# Redesigning a nanobody against a CENP-V/GFA domain

The surface this nanobody covers on its target, a CENP-V/GFA domain-containing protein from Dikarya, spans several strands, neighbouring loops and the C-terminal tail. It mixes hydrophobic side chains with charges and exposed backbone. All structures and outcomes here come from computation, with nothing measured.

Target: MPKGSCLCGDIQYEYTGEPTLTALCHCNACQKWCGATSSSNLLLSRTQFKLVQGTPKTFEMPGDSGKINKRSFCGTCGSSLFGELELLPELIGIKAGTLDNGAADYGKVATEFYTEKRVGFCRAIDGAKQEPKFGN

Starting nanobody: QVQLVESGGGLVQAGGTLKLSCAASGSTSGIWEMAWYRQAPGKQRELVASIILGVITDYADSVKGRFTISKDNAENTLYLRMNSLKPEDTAVYYCKADSTSGRDLYDYWGQGTQVTVSS

In silico complex, binder last:
């Protein structure tokens, strides 16, 4: 049962089973919020996810669809933990970098989103579906 | 393993409508994308439409505005509603599912259903 936490350990979560989708997102919001070239995401059913310690802070803003994106992070250390999309209300997206004990290495990336925003020194992942945006 | 069964093909006059169905069964929980492809005689198989997570849709330019892809997640059934059909839409239509399992990615294909559009 994979477990995850923020950098300071105040917030801890776990999940069961396997993700529905493994994805990188290169959009500007993910780059800013994660402080990285992209976010690495496991999309889970909400029933697979359990917050076991602490209460994250949240930040809400609309995405490109106009639907609300809710981003949860640690108010003490700032770690970006997981997101929830109004467009996909049954799902929760964990930031794979917050997984413990090497679980960030989840295997294959199924898709990359916002590939039109991929920074120039990063290459496309072989075998991953390449989406310029979030659909057309 | 995932099994895909297409239905709904047939013969239709130009300007007509058809609705294709693809029922997915087996280990369906890891399916993150489903799609319709088509292949006309002597042509390469081409993407018609795809849907990620039941909501994120992509269409080939040749069908945009005429075809609608949708998925019933409760029934694990993919649909393609084809309006304003043209003779150039004549092809075998295939259902595809893309799935994650363990650390790997898998794809599965149906056997296809024939669509014939007469002028």
């Amino acid at each position: 049962m994979p477990k995850g936490s923020c950098l300071c350990g105040d917030i801890q979560y776990e999940y069961t089973g396997e993700p529905t989708l493994t994805a990188l997102c290169h959009c500007n919001a993910c780059q800013k919020w994660c402080g990285a070239t992209s976010s690495s995401n496991l999309l889970l059913s909400r029933t697979q996810f359990k917050l076991v310690q602490g209460t994250p802070k949240t930040f809400e803003m609309p995405g490109d669809s106009g639907k609300i994106n809710k981003r949860s992070f640690c108010g003490t250390c700032g770690s970006s933990l997981f997101g929830e999309l109004e467009l996909l209300p049954e799902l929760i997206g964990i930031k794979a970098g917050t997984l413990d004990n090497g679980a960030a290495d989840y295997g294959k990336v199924a898709t990359e989103f916002y590939t039109e925003k991929r920074v120039g020194f990063c290459r496309a992942i072989d075998g991953a579906k390449q989406e310029p945006k979030f659909g057309n | 393993q995932v099994q895909l069964v297409e239905s709904g093909g047939g013969l239709v006059q130009a300007g007509g409508t058809l609705k294709l169905s693809c029922a997915a069964s087996g280990s369906t929980s890891g399916i993150w994308e489903m799609a319709w492809y088509r292949q006309a005689p002597g042509k390469q198989r081409e993407l018609v439409a795809s849907i990620i997570l039941g909501v994120i849709t992509d269409y080939a330019d040749s069908v945009k505005g005429r075809f609608t892809i949708s998925k019933d997640n409760a029934e694990n059934t993919l649909y393609l509603r084809m309006n304003s059909l043209k003779p150039e839409d004549t092809a075998v239509y295939y259902c595809k599912a893309d799935s994650t399992s363990g650390r790997d990615l898998y794809d599965y294909w149906g056997q296809g259903t024939q669509v014939t559009v007469s002028s």

Numbering is sequential along each chain, without an antibody scheme. Replacements are always in the binder, and each mutant is built on and compared with the current lead, initially the starting nanobody.

## CDR1 and its neighbours

In this model, W32L + T100Y appears to leave the binder far worse at binding. The binder's Trp32 normally rests against the target's Leu21, Ala110, Thr111 and Lys129, while Thr100 only grazes the surface. The mutant has no reliable placement, so neither replacement can be judged separately.

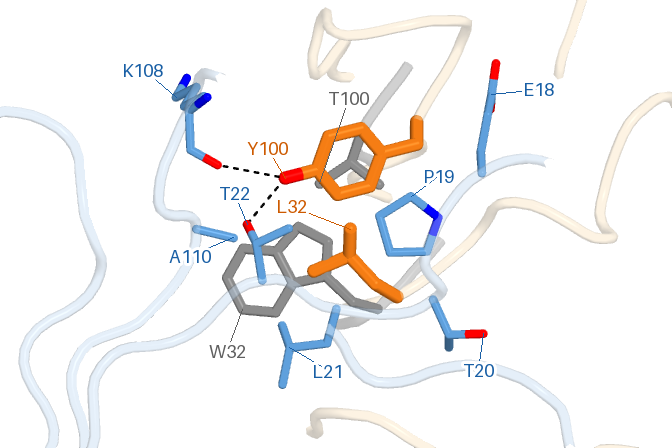
W32L + T100Y near the target's Pro19, Leu21 and Ala110, with old side chains gray, new ones orange and target residues blue. The close-ups each come from a single predicted structure, whose polar contacts are dashed; the discussion ignores those that don't recur across predictions.

Engineered into the current lead, W32L + I56V + D104R is predicted to loosen binding drastically, again without a dependable pose. It shrinks Ile56 beside the target's Phe113 and Phe134 and reverses the charge paired with the target's Lys108. W32L is the shared suspect: leucine probably cannot cover what the broad indole ring does.

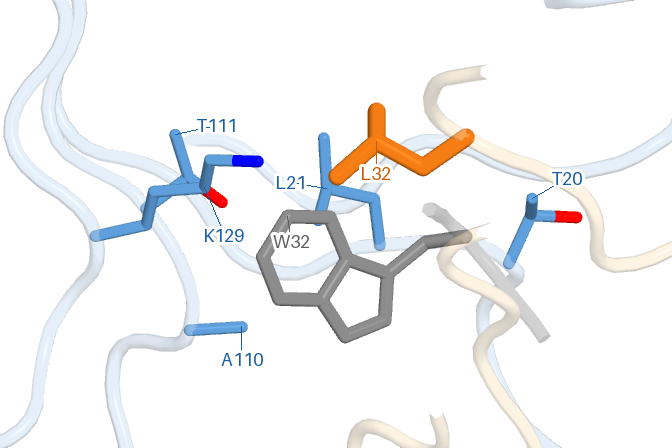
W32L with the target's Leu21, Ala110, Thr111 and Lys129.

For this binder, L105F is expected to hinder binding. Phenylalanine keeps leucine's contacts with the target's Lys108 and Ala110 and adds Val109, but the binder's Asp58 and Gly102 lose hydrogen bonds elsewhere. The ring may disturb how the binder sits.

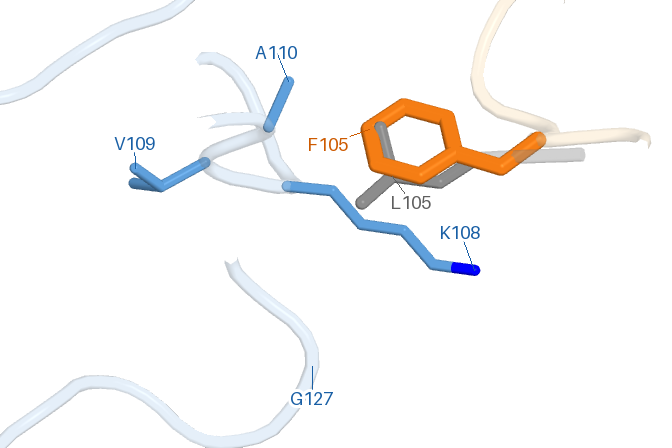
L105F beside the target's Lys108, Val109 and Ala110.

Carrying E33L + Y59L, the binder is about unchanged in predicted binding. Leu33 still leans on the target's Lys129, giving up both glutamate's salt bridge there and its unfavorable proximity to Glu131, which may offset each other. Position 59 loses its backbone hydrogen bond to the target's Asn136. The starting nanobody remains the lead.

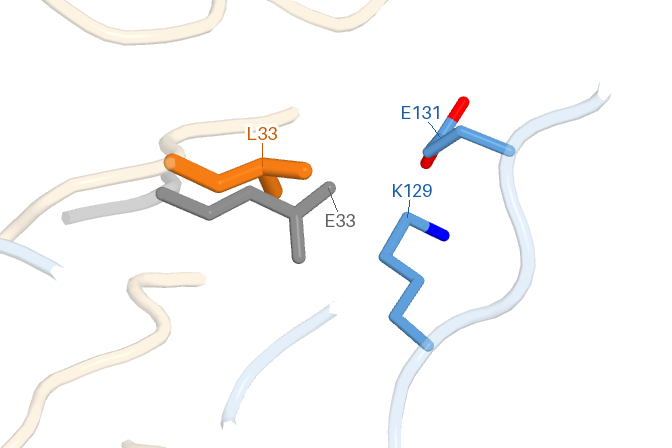
E33L next to the target's Lys129 and Glu131.

G30T appears to make the modelled binder better at binding, and is carried forward. Glycine only brushes the target's Thr20, and threonine extends that light touch to Glu18 and Pro19. The binder's Thr100 gains a hydrogen bond to the Thr20 backbone, though Trp32 loses Thr111. The benefit may be indirect, since threonine restricts a backbone that glycine leaves flexible.

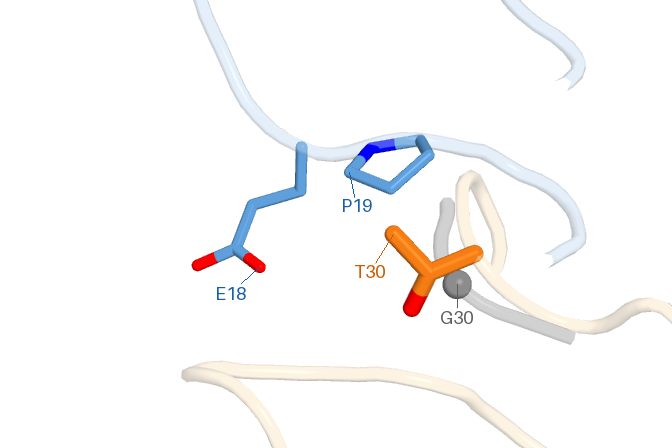
G30T near the target's Glu18 and Pro19.

## CDR2 at the target's tail

Introduced into the new lead, D58G sharply loosens predicted binding. In this lead, Asp58 forms a salt bridge with the target's Lys129, lies against Gly135 and Asn136, and hydrogen-bonds to the Asn136 backbone. Glycine retains only a faint contact with Asn136, and the binder's Ile56 comes off Phe113. Removing the negative charge near the target's Glu131 evidently does not compensate.

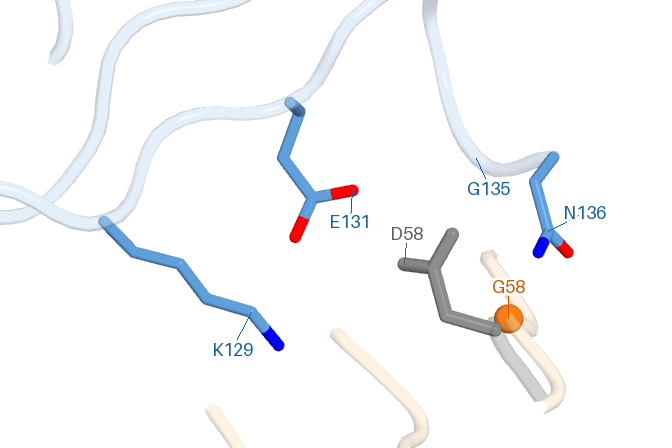
D58G with the target's Lys129, Glu131, Gly135 and Asn136.

D58S + G102P is also computed to hinder binding severely. Serine hardly reaches the tail, and Ile56 again loses Phe113. Pro102 trades glycine's hydrogen bond to the target's Glu18 for packing there and a backbone bond with Lys108. The resemblance to D58G suggests that a short residue at 58 is the problem, although proline may contribute.

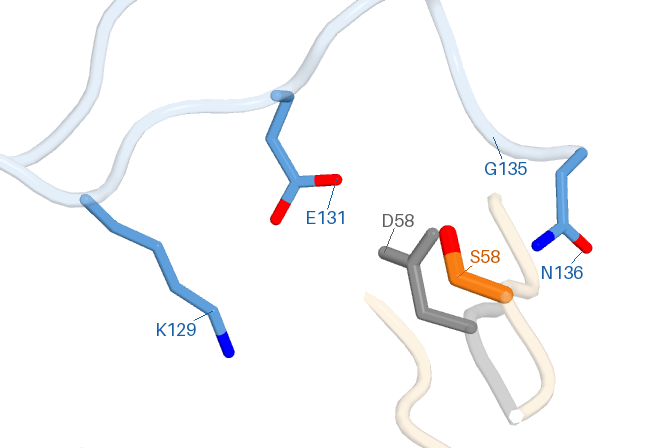
D58S with the target's Lys129, Glu131, Gly135 and Asn136.

## CDR3 around the target's Lys108

With S29I + L105Y, predicted binding is heavily impaired. Ile29 loses serine's light contact with the target's Thr20, and Tyr105 leaves Lys108 and Ala110 for Lys129. The whole binder shifts, separating its Trp32 from Ala110 and its Glu33 and Ser50 from Lys129.

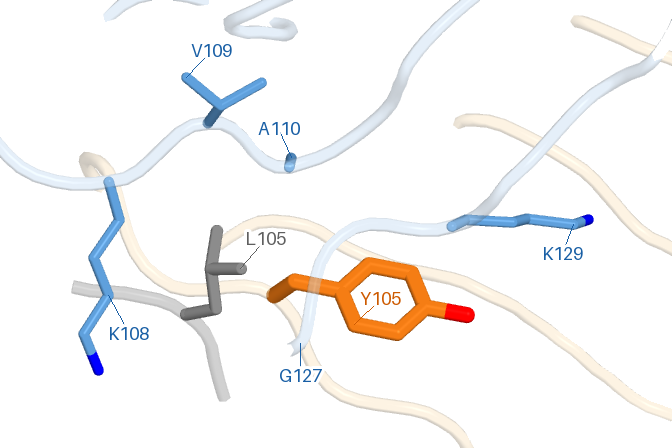
L105Y with the target's Lys108, Ala110 and Lys129.

In the model, S29F + L105I leaves the binder much worse at binding. Phe29 finds no lasting partner. Ile105 keeps leucine's contacts, but the binder's Arg103 loses its backbone bond with the target's Lys108, and Thr100 its bond to Thr20. Isoleucine's branching near the backbone could distort CDR3, though Phe29 may equally be responsible.

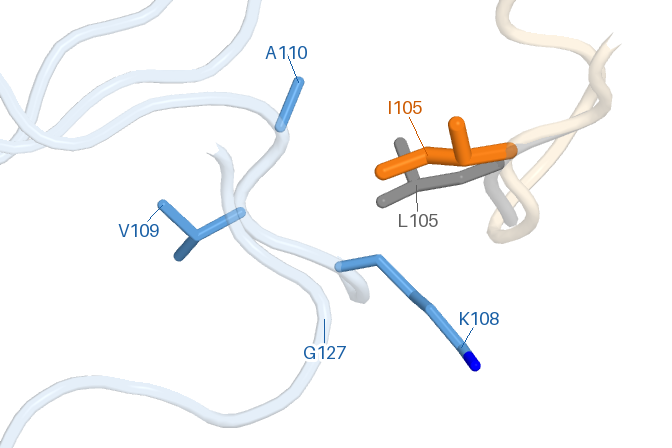
L105I beside the target's Lys108 and Ala110.

Built into the current lead, D98E + T100Y + D104E tightens predicted binding, and all three are kept. Tyr100 exchanges threonine's bonds to the target's Pro19 and Thr20 backbone for packing on Pro19 and Thr22 and a hydrogen bond to the Tyr106 backbone. Glu104 lies along Lys108 without aspartate's salt bridge, and position 98 stays out of steady contact.

The ring's extra reach is a plausible but unisolated cause. Its tolerance here also points further toward W32L as the first mutant's problem.

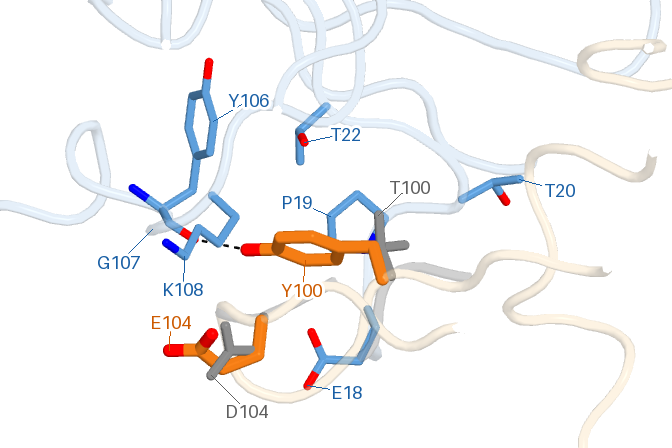
T100Y + D104E with the target's Pro19, Thr22, Tyr106 and Lys108.

On its own, L105Y is expected to hinder binding greatly. Tyrosine keeps the contacts with the target's Lys108 and Ala110 and even hydrogen-bonds to Thr22, so the contacts do not explain the drop. Together with L105F, it suggests that aromatic rings fit poorly here.

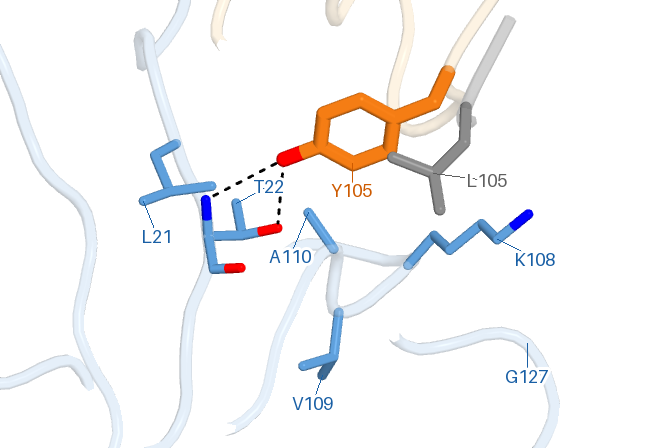
L105Y with the target's Thr22, Lys108 and Ala110.

## The hydrophobic patch and its polar rim

Carrying I56W + S101D, the binder is greatly impaired in modelled binding. Tryptophan keeps the target's Phe134 but leaves Phe113, spreading over Leu85, Leu87, Leu88 and Gly135. The binder moves, and its Trp32 loses Ala110 while Glu33 and Ser50 lose Lys129 contacts. The ring may be too bulky, and Asp101, which drops serine's light contact with the target's Glu18, may be repelled by that acid.

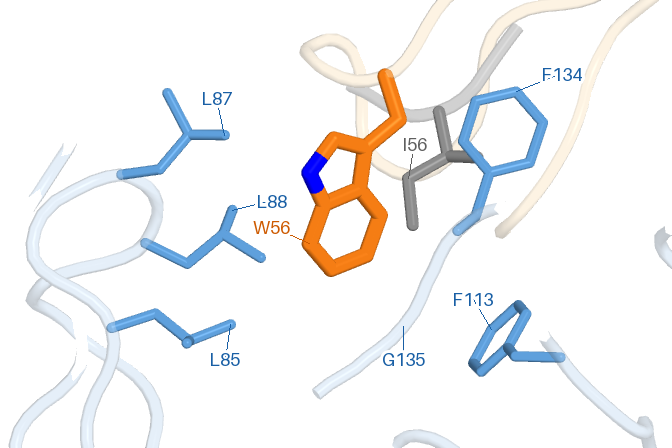
I56W among the target's Leu87, Leu88, Phe113 and Phe134.

I56S appears to leave the binder worse at binding in this model. Serine still touches the target's Phe134 and hydrogen-bonds to the Gly135 backbone, but loses Phe113, while the binder's Asp58 and Tyr59 lose their bonds to Asn136. A mid-sized hydrophobic residue seems best suited to spanning both phenylalanines.

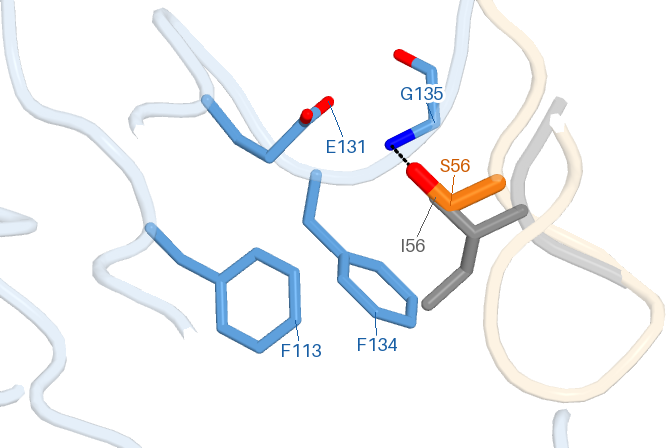
I56S with the target's Phe113, Phe134 and Gly135.

Added to the current lead, E33N + S101R is predicted to tighten binding, and this mutant takes over. Asn33 gives up the salt bridge and only skims the target's Lys129, while Arg101, like serine, just grazes Glu18. No new contact explains the gain. Less negative charge near the target's Glu131 and Glu18 might help, but neither replacement is tested alone.

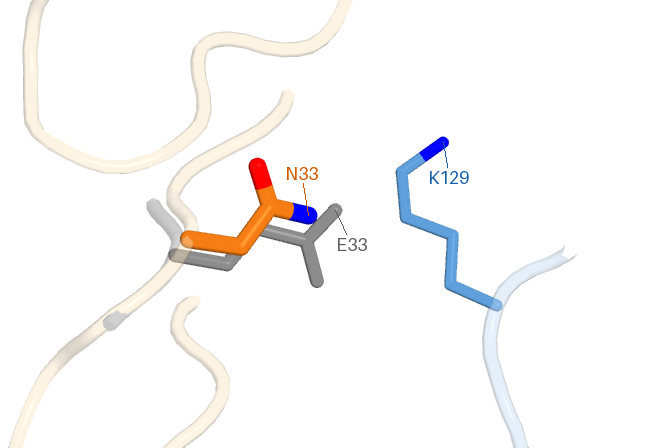
E33N beside the target's Lys129.

For this binder, D58Y is roughly neutral in predicted binding and is not kept. Tyrosine rests on the target's Asn136, replacing aspartate's Gly135 contact and hydrogen bond and removing the like charge near Glu131. The binder's Glu98 gains a salt bridge with Lys129 as Ser50 loses its bond there, and Ile56 leaves Phe113. Given the glycine and serine mutants, reaching the tail seems to matter more than charge.

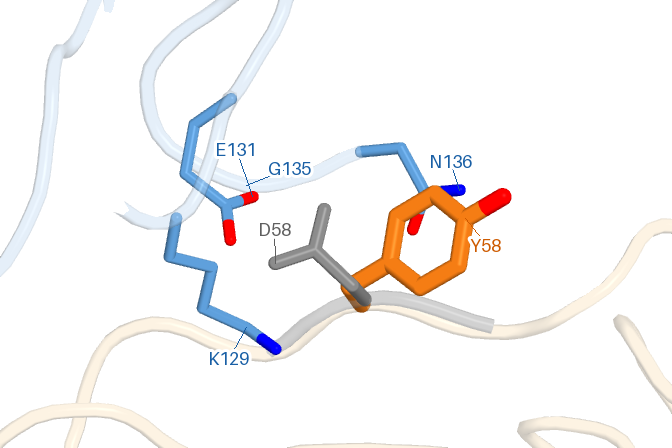
D58Y with the target's Lys129, Glu131, Gly135 and Asn136.

With I52R + L53V, expected binding is badly impaired, and no trustworthy pose emerges. In the lead, Ile52 sits against the target's Phe113, Lys129 and Glu131, and Leu53 against Leu21, Leu88 and Leu91. Burying a charge or shortening the side chain in that leucine cluster could each be costly.

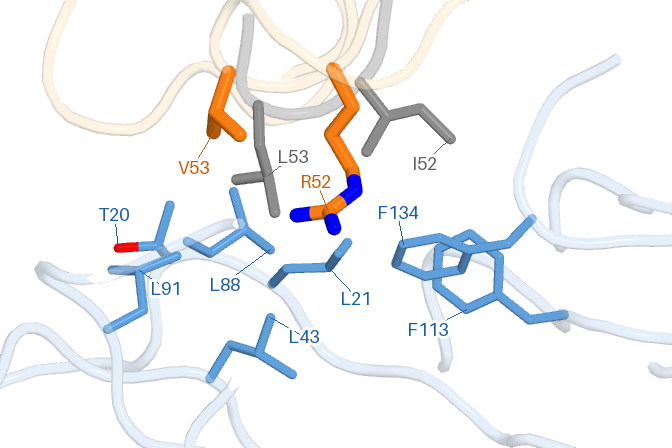
I52R + L53V, laid onto the earlier design's pose, with the target's Leu21, Leu88, Leu91 and Phe113.

In this model, S50N + Y100K + G102A appears to weaken binding. Asn50 and Ala102 preserve the hydrogen bonds to the target's Lys129 and Glu18. Lys100 keeps Thr22 and the Tyr106 bond but trades Pro19 for the like-charged Lys108, which the binder's Glu104 no longer contacts. That makes lysine the likeliest culprit, though it is not isolated.

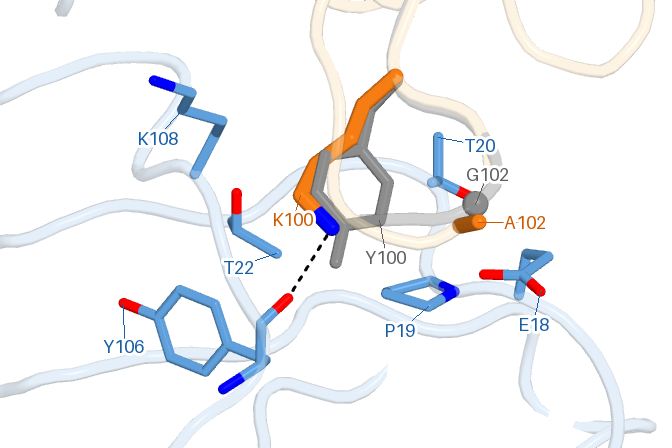
Y100K + G102A with the target's Glu18, Pro19, Thr22, Tyr106 and Lys108.

## What the target wants from a binder

The best design overall carries G30T + E33N + D98E + T100Y + S101R + D104E. It is predicted to bind far better than the starting nanobody, with a confidently modelled interface.

Final nanobody: QVQLVESGGGLVQAGGTLKLSCAASGSTSTIWNMAWYRQAPGKQRELVASIILGVITDYADSVKGRFTISKDNAENTLYLRMNSLKPEDTAVYYCKAESYRGRELYDYWGQGTQVTVSS

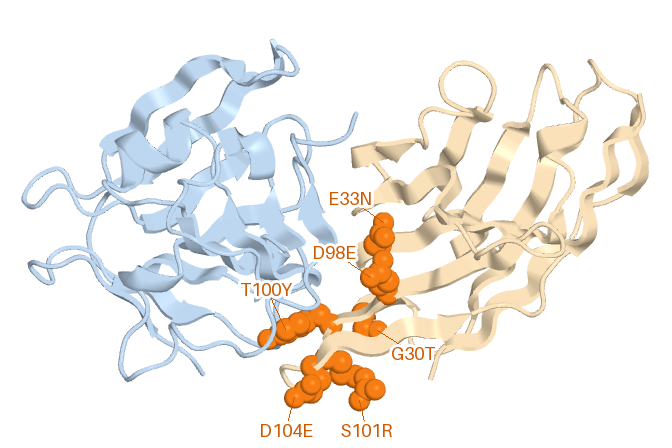
The final complex, with the target pale blue, the binder pale orange and side chains that differ from the start as orange spheres.

The predictions favor a hydrophobic center of closely matched shapes: the binder's Trp32 over the target's Leu21 and Ala110, Ile52 and Ile56 at Phe113, Leu53 in the leucine cluster, and Leu105 against Lys108 and Ala110. Around it, they favor a side chain at 58 that reaches the target's tail, either aspartate or tyrosine. The best design also uses Ser50 to hydrogen-bond to the target's Lys129, and Arg103 to pair with Asp105 and the Lys108 backbone.

The predicted gains come at the rim, from Thr30 and from combinations containing Tyr100 or Asn33 and Arg101. The original salt bridges at binder positions 33 and 104 look dispensable. The models argue against rings at 105, very small residues at 58 and large size changes at 56. Less certainly, because these come only in combinations, they disfavor shrinking Trp32 or Leu53, charge at 52, lysine at 100 and bulky hydrophobic residues at 29.